A lone histidine, the only aromatic residue in the site, sat at one end of a helical surface rich in alanines and acidic side chains. The surface belongs to a cyclin from Halobacteriales, possibly one domain of it, and the binder was a 120-residue nanobody. Every structure and binding outcome here came from computation rather than experiment.

Target sequence: MYRASDHRAAADALASIEAAAEDLDLDEETASRAADLYLSHRPDADRSKPAVIATSLYVAGRTTGETRSQQRVAEVCDVSRFTIQQRYRDMLAAAGFETPGW

Starting nanobody: DVQLVESGGGLVQPGGSLRLSCAASGDTSSIVLMGWYRQAPGKQRELVATIGRRGTTYYADSVKGRFTISRDNAKNTVYLQMNSLRPEDTAVYYCNAYVTISFGGLVDYWGQGTLVTVSS

The predicted pose of the binder on its target:
């Protein structure tokens, strides 16, 4: 079945988050939190989607006590670790966690 | 391939309820996310609710507290229980499923849609 891609943006990202959460061995609560974070920080540009997905998974794990390393999340999501590093503090702060001083 | 068959649409009065079903067949073990979209006349198709393979759910703000998505894994069927229906819920409701494919890719499949009309 062929579909125009203009209605796929949110579902595509949610499917990617579900698949990545399985690869990261994250619980349902963490996967749900990552999806919430993604939807709250939805990128305007398609090329930012993998970055926001990866950062959302990383931050979700930090907030639920299921932390995975930036390197592991980056590998699963096919982004660079620096992509997560550049974004994660702002997303953590928005989720109500104090960012590390270092 | 995955085939999706929707059912349960119809005419209902405001405040009423309907339950939509979406039965998946084919290569269903690779489905990671299923969900419902709706399209009202003259509007863009919008996300209504999704459910992940591990049970993770999402709802659009406009339906939270009124709609519930659920899944019966034994039947490969997803349900949308729609309560407290309003005229603005009138739309064609489409089932969608995302499946994983080789090399980490995703493809999706759509049902044909089922019409829900909420009117006096």
């Amino acid at each position: 079945m062929y579909r125009a891609s203009d209605h796929r943006a949110a579902a595509d990202a949610l499917a990617s988050i579900e698949a990545a959460a399985e690869d990261l061995d994250l619980d349902e609560e963490t996967a749900s939190r990552a999806a919430d974070l993604y939807l709250s920080h939805r990128p305007d540009a398609d090329r930012s989607k993998p970055a926001v997905i990866a950062t959302s998974l990383y931050v979700a794990g930090r907030t639920t006590g299921e932390t995975r390393s930036q390197q592991r999340v980056a590998e699963v999501c096919d982004v660079s670790r620096f992509t997560i590093q550049q974004r994660y503090r702002d997303m953590l702060a928005a989720a109500g966690f104090e960012t590390p001083g270092w | 391939d995955v085939q999706l068959v929707e059912s349960g649409g119809g005419l209902v009065q405001p405040g009423g309820s309907l339950r939509l079903s979406c039965a998946a067949s084919g290569d269903t073990s690779s489905i990671v996310l299923m969900g419902w979209y709706r399209q009202a006349p003259g509007k863009q198709r919008e996300l209504v609710a999704t459910i992940g393979r591990r049970g993770t759910t999402y709802y659009a703000d406009s339906v939270k507290g009124r709609f519930t998505i659920s899944r019966d894994n034994a039947k490969n069927t997803v349900y949308l229980q729609m309560n407290s229906l309003r005229p603005e819920d009138t739309a064609v409701y489409y089932c969608n499923a995302y499946v994983t494919i080789s090399f980490g890719g995703l493809v999706d499949y759509w049902g044909q849609g089922t019409l829900v009309t909420v009117s006096s």

Numbering runs sequentially along each chain, not by an antibody scheme. Each variant was built on and compared with the template, the best design up to that point.

## Thr56→Tyr

Thr56, in the binder's CDR2, rested against target Ser32. With Thr56→Tyr, predicted binding improved, and the change was kept. The tyrosine retained Ser32, reached target Ala35 and hydrogen-bonded to Asp36, while binder Leu33 picked up target Ala11. A ring with a polar tip probably suited an alanine patch bordered by an acid.

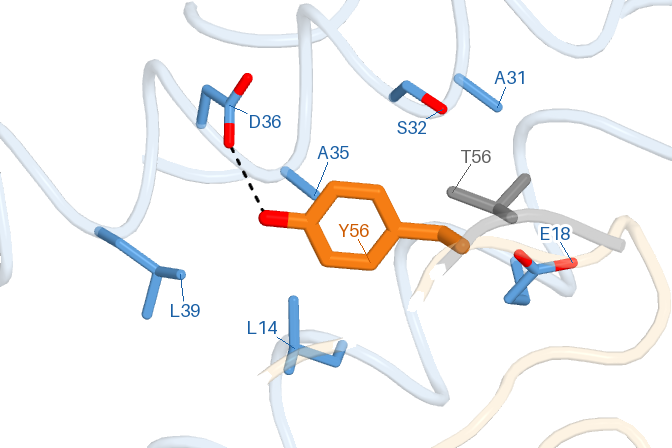
Thr56→Tyr near target Ser32, Ala35 and Asp36, with the old side chain gray, the new one orange and target residues blue. Throughout, dashed lines are the polar contacts of just the one model drawn; some don't hold up in repeat predictions, and the text doesn't count them.

## Tyr98→Arg

Tyr98, in CDR3, covered target Ala11, Asp12 and Ala15 and hydrogen-bonded to Asp12. Modelled binding by the Tyr98→Arg variant trailed the template's by a wide margin. No reliable pose emerged, so contacts could not explain the loss.

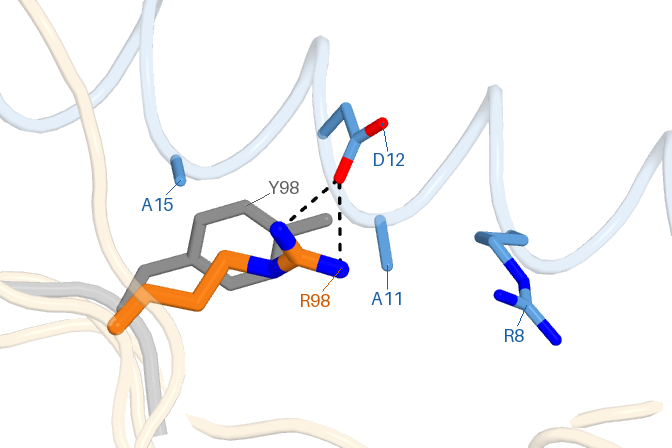
Tyr98→Arg near target Ala11, Asp12 and Ala15.

## Tyr56→Ser

Binder Tyr56 held target Ser32, Ala35 and Asp36. Tyr56→Ser was predicted to weaken binding. Serine instead hydrogen-bonded to target Glu18 and touched Glu28 and Ala31, and neighboring contacts shifted, apparently without compensating for the ring and its bond to Asp36.

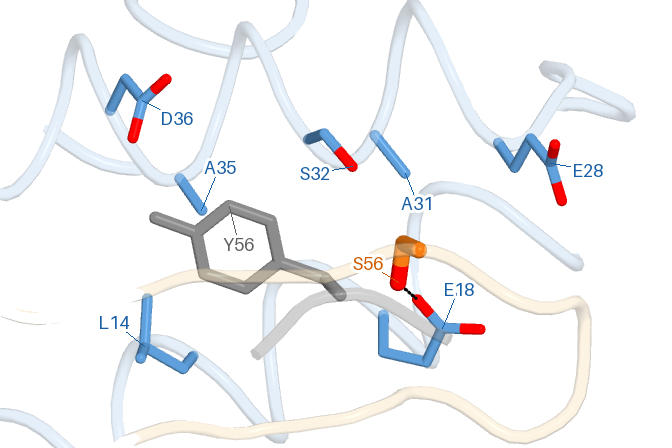
Tyr56→Ser near target Glu18, Ser32 and Asp36.

## Val32→Tyr

Val32, in CDR1, lay against target Ala15. In the Val32→Tyr variant, computed recognition of the target was far poorer than in the template. The complex could not be placed with confidence; perhaps the ring was too bulky so near the helix.

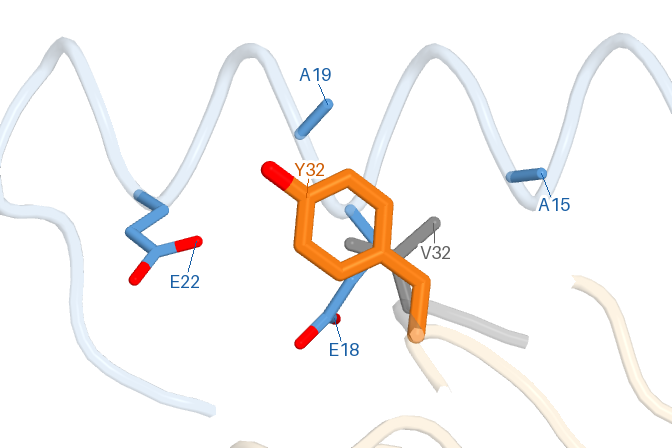
Val32→Tyr near target Ala15 and Ala19.

## Leu106→Phe

Leu106, in CDR3, contacted target Ala15 and Ser16. With Leu106→Phe, predicted binding suffered badly. There was no dependable structure to inspect, but a rigid ring may have fitted this spot less well than leucine.

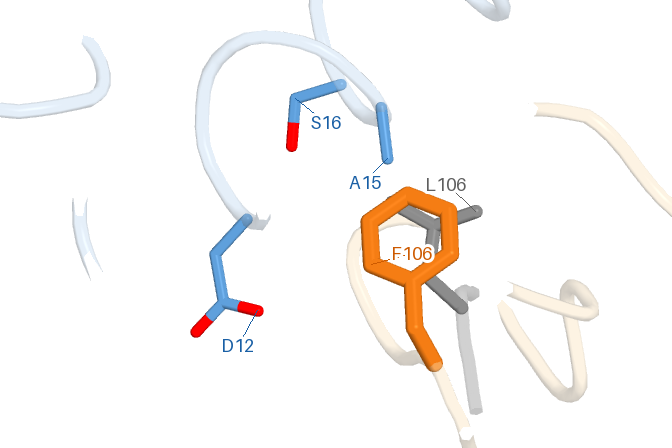
Leu106→Phe near target Ala15 and Ser16.

## Leu106→Tyr

The same leucine, still against target Ala15 and Ser16, next became tyrosine. Expected binding by this variant fell far short of the template's. Tyrosine touched both residues and hydrogen-bonded to their backbone, and binder Phe103 met target Cys77. These gains did not explain the result, though both substitutions pointed to a poor fit for aromatics.

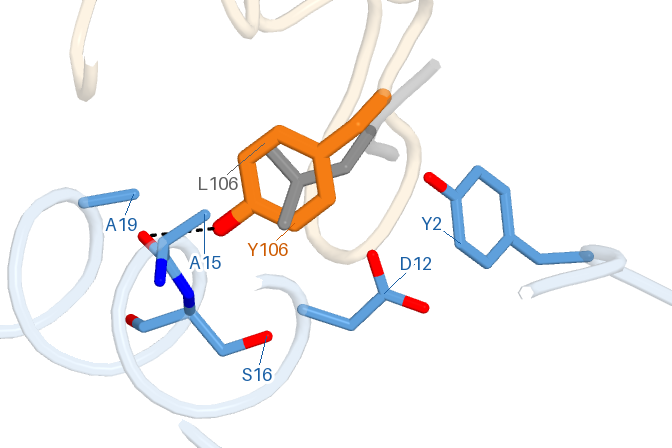
Leu106→Tyr near target Ala15, Ser16 and Ala19.

## Thr100→Arg

Thr100, in CDR3, only grazed target Ala19. Thr100→Arg strengthened modelled binding and entered the template. Arginine lay across Ala19 and formed salt bridges with target Glu22 and Asp23, while binder Tyr58 gained target Ala10. Charge pairing was a tempting explanation, though one comparison could not establish it.

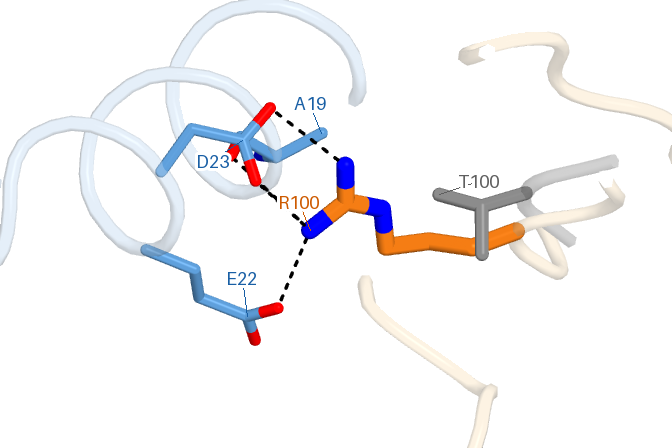
Thr100→Arg near target Ala19, Glu22 and Asp23.

## Arg53→Lys

Arg53, in CDR2, leaned on target Glu22 and formed a salt bridge with it. In the Arg53→Lys variant, predicted recognition improved over the template, and lysine was carried forward. The bridge survived, and binder Arg54 gained target Ala21 and Ala31. A smaller side chain may have let the loop settle better.

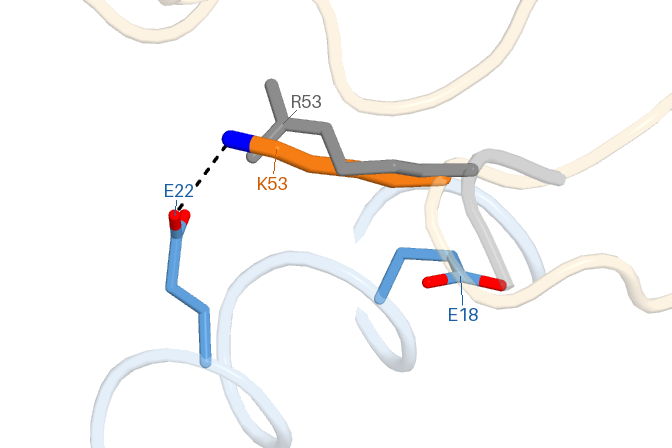
Arg53→Lys near target Glu18 and Glu22.

## Lys53→Val

Binder Lys53 had just the salt bridge to target Glu22. With Lys53→Val, computed binding was essentially unaffected, and lysine stayed. Valine rested on target Glu18 instead, suggesting that the bridge was replaceable and that shedding arginine had been what mattered.

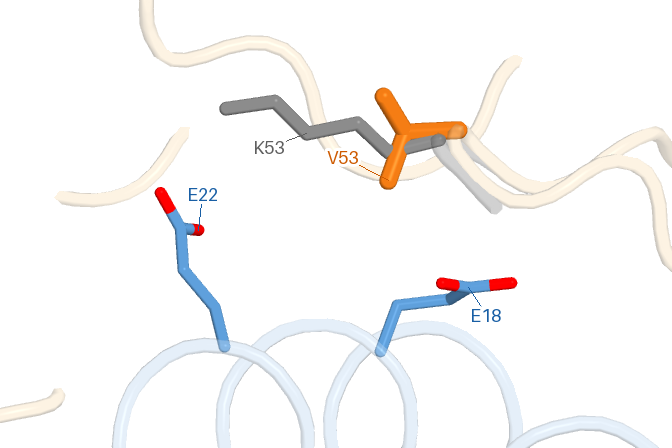
Lys53→Val near target Glu18 and Glu22.

## Tyr98→Leu

Binder Tyr98 now hydrogen-bonded to target Arg8 and Asp12 while covering Ala11, Asp12 and Ala15. Predicted binding by the Tyr98→Leu variant trailed that of the template. Leucine kept only Ala15, and probably lacked both the reach and the polar tip to engage Asp12.

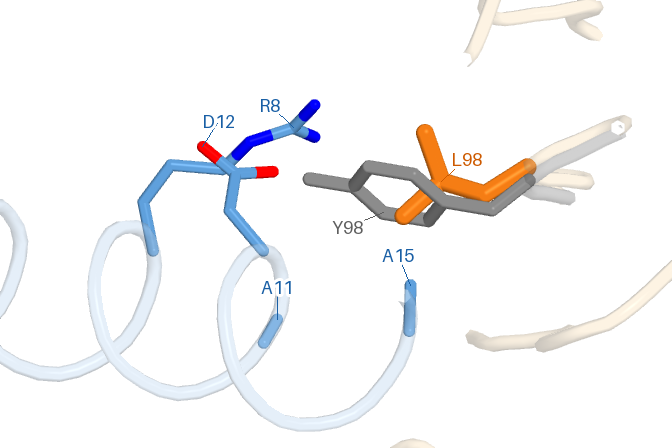
Tyr98→Leu near target Arg8, Asp12 and Ala15.

## Arg100→Thr

Binder Arg100 spanned target Ala19, Glu22 and Asp23. The reversion Arg100→Thr left modelled binding about the same, and arginine remained. Threonine lost both salt bridges and scarcely reached Ala19, while binder Tyr37 regained a contact with target Arg8. Arginine's earlier advantage thus did not recur in the Lys53 template, for reasons the contacts left unclear.

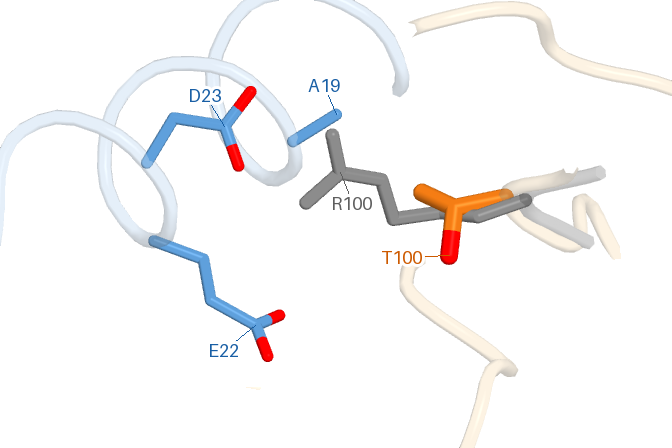
Arg100→Thr near target Ala19, Glu22 and Asp23.

## Tyr98→Glu

Binder Tyr98 bonded to two opposite charges, target Arg8 and Asp12. In the Tyr98→Glu variant, predicted recognition was far poorer than in the template. Glutamate kept target Ala15 and paired with Arg8, but sat close to Asp12, where repulsion likely outweighed the new salt bridge.

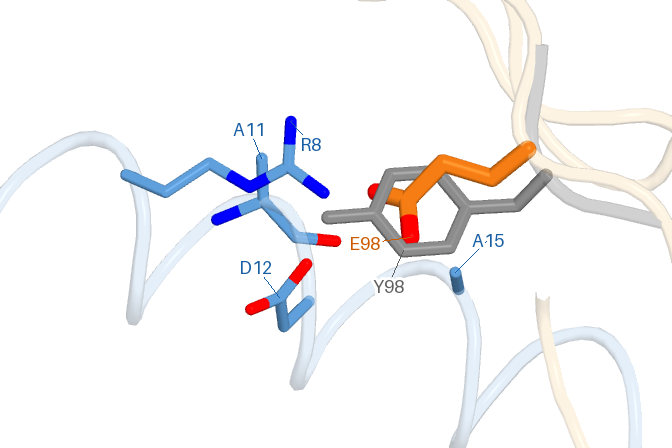
Tyr98→Glu near target Arg8 and Asp12.

## Tyr56→Gly

By this stage binder Tyr56 nestled among target Leu14, Ser32, Ala35, Asp36 and Leu39, still bonded to Asp36. Tyr56→Gly weakened computed binding. Glycine offered only a backbone hydrogen bond to target Glu18, and binder Val32 and Leu33 each lost an alanine contact. As with serine, the missing ring was the likely cause.

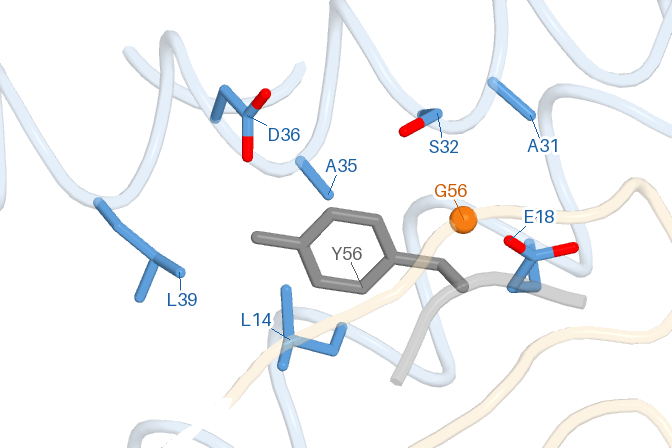
Tyr56→Gly near target Leu14, Glu18, Asp36 and Leu39.

## Arg100→Leu

Binder Arg100 still covered target Ala19 and paired with Glu22 and Asp23. With Arg100→Leu, expected binding hardly moved, and the template stood. Leucine merely brushed Ala19, again suggesting that the bridges added little in this background, perhaps because water competes well for such charges.

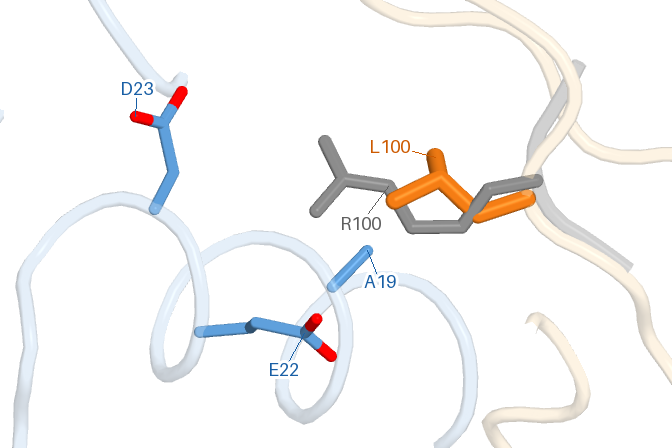
Arg100→Leu near target Ala19, Glu22 and Asp23.

## Thr50→Trp

Thr50, in CDR2, made only glancing contact with target Ala11 and Leu14. Modelled binding by the Thr50→Trp variant lagged far behind the template's. Tryptophan pressed against both and against Ala10, but binder Tyr56 lost its packing against target Asp36, and binder Tyr58 lost target Ala10 and Leu14. The indole seemed to win its contacts by displacing its neighbors.

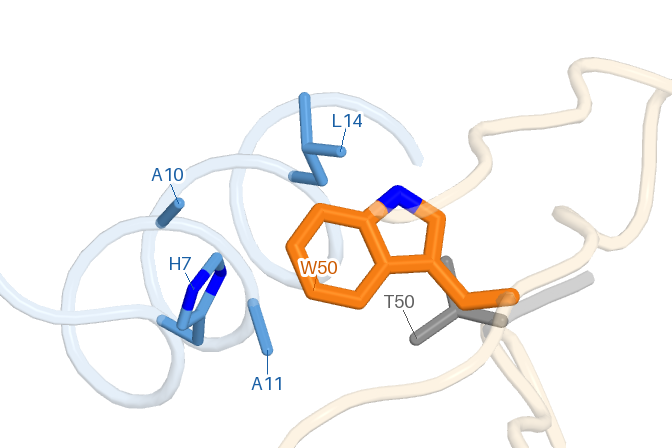
Thr50→Trp near target Ala10, Ala11 and Leu14.

## Tyr56→Leu

Binder Tyr56 reached beyond target Ser32 and Ala35 to Leu14, Asp36 and Leu39. Tyr56→Leu was predicted to weaken binding. Leucine held only Ser32 and Ala35, so hydrophobicity alone appeared insufficient, although no variant separated the ring's contribution from the hydroxyl's.

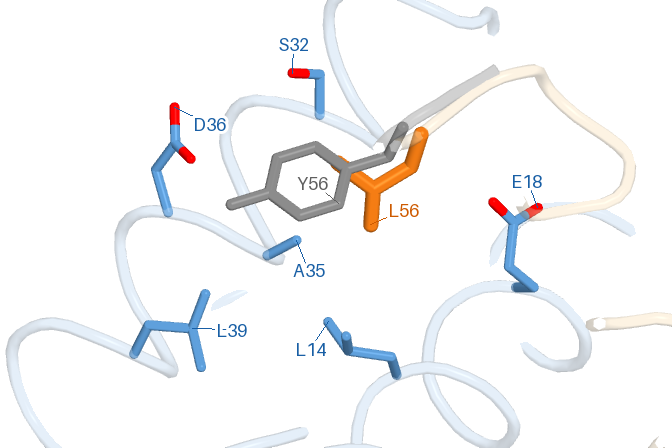
Tyr56→Leu near target Ser32, Ala35 and Asp36.

## Val32→Ile

Binder Val32 now sat on target Ala15 and Ala19. In the Val32→Ile variant, computed recognition roughly equalled the template's, and valine stayed. Isoleucine kept both alanines and added target Glu18, while binder Leu33 lost target Ala11 and binder Arg54 lost target Ala31. There was apparently room for one extra carbon, but no reward for it.

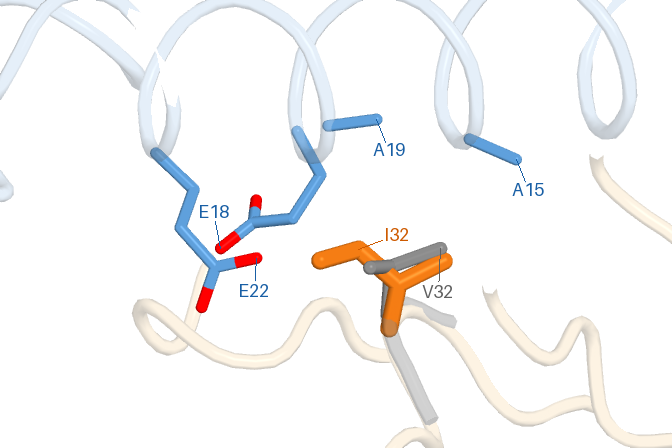
Val32→Ile near target Ala15, Glu18 and Ala19.

## Tyr98→Lys

Binder Tyr98 linked target Arg8 and Asp12 and lay over Ala11 and Ala15. With Tyr98→Lys, predicted binding was about unchanged, and tyrosine was retained. Lysine kept both alanines and formed a salt bridge with Asp12, though binder Asp108 lost its bridge to Arg8. Covering the alanines while engaging Asp12 may have been the requirement, which arginine's broader head perhaps could not meet.

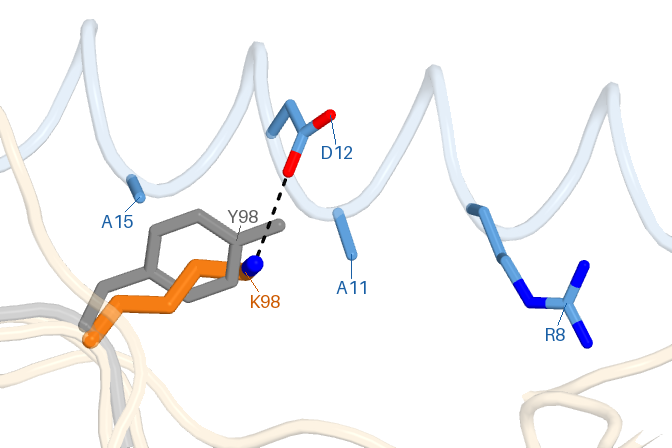
Tyr98→Lys near target Ala11, Asp12 and Ala15.

## Arg54→His

Arg54, in CDR2, touched target Ala21, Glu22, Glu28 and Ala31, bonded through its own backbone to Glu18, and hydrogen-bonded to the backbone of Leu26. Modelled binding by the Arg54→His variant surpassed the template's, and the change was kept. Histidine gave up Leu26 but preserved the rest, adding packing and a side-chain hydrogen bond to Glu18. The backbones of binder Lys53 and Arg45 also gained bonds to target Glu18 and His7, respectively. Closer engagement of Glu18 plausibly explained the gain.

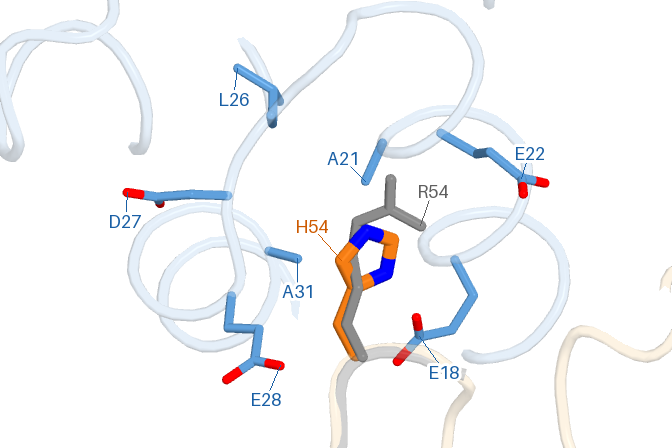
Arg54→His near target Glu18, Ala21, Glu28 and Ala31.

## The resulting design

The best design carried Arg53→Lys/Arg54→His/Thr56→Tyr/Thr100→Arg. Its predicted binding was far better than the starting nanobody's, and its interface was modelled with confidence.

Final nanobody: DVQLVESGGGLVQPGGSLRLSCAASGDTSSIVLMGWYRQAPGKQRELVATIGKHGYTYYADSVKGRFTISRDNAKNTVYLQMNSLRPEDTAVYYCNAYVRISFGGLVDYWGQGTLVTVSS

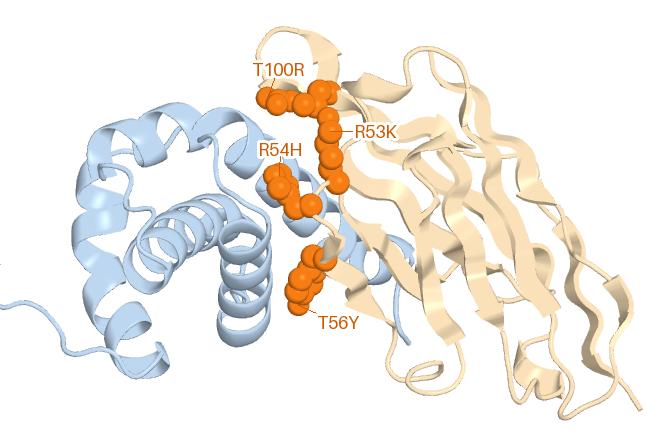
The final complex, with the target pale blue, the binder pale orange and the changed side chains as orange spheres.

## What the target wants

The predictions favored side chains that covered the target's small helical residues and ended in a polar group at an acid. Binder Tyr56 did this at target Asp36 and outperformed every smaller residue tried. Binder Tyr98 did it at target Asp12, matched only by lysine, and histidine was preferred to arginine at position 54, beside target Glu18. Binder Leu33, Leu47, Tyr58 and Asp108 also lined the interface but were never varied.

Salt bridges to target Glu22 and Asp23 looked optional. Binder position 53 accepted lysine or valine, and arginine at 100 helped initially but was later matched by threonine and leucine. Over target Ala15, the models preferred aliphatic binder residues: valine or isoleucine at 32 and leucine at 106. They disfavored leucine at 98 and, most strongly, glutamate or arginine there and the aromatic rings tried at 32, 50 and 106.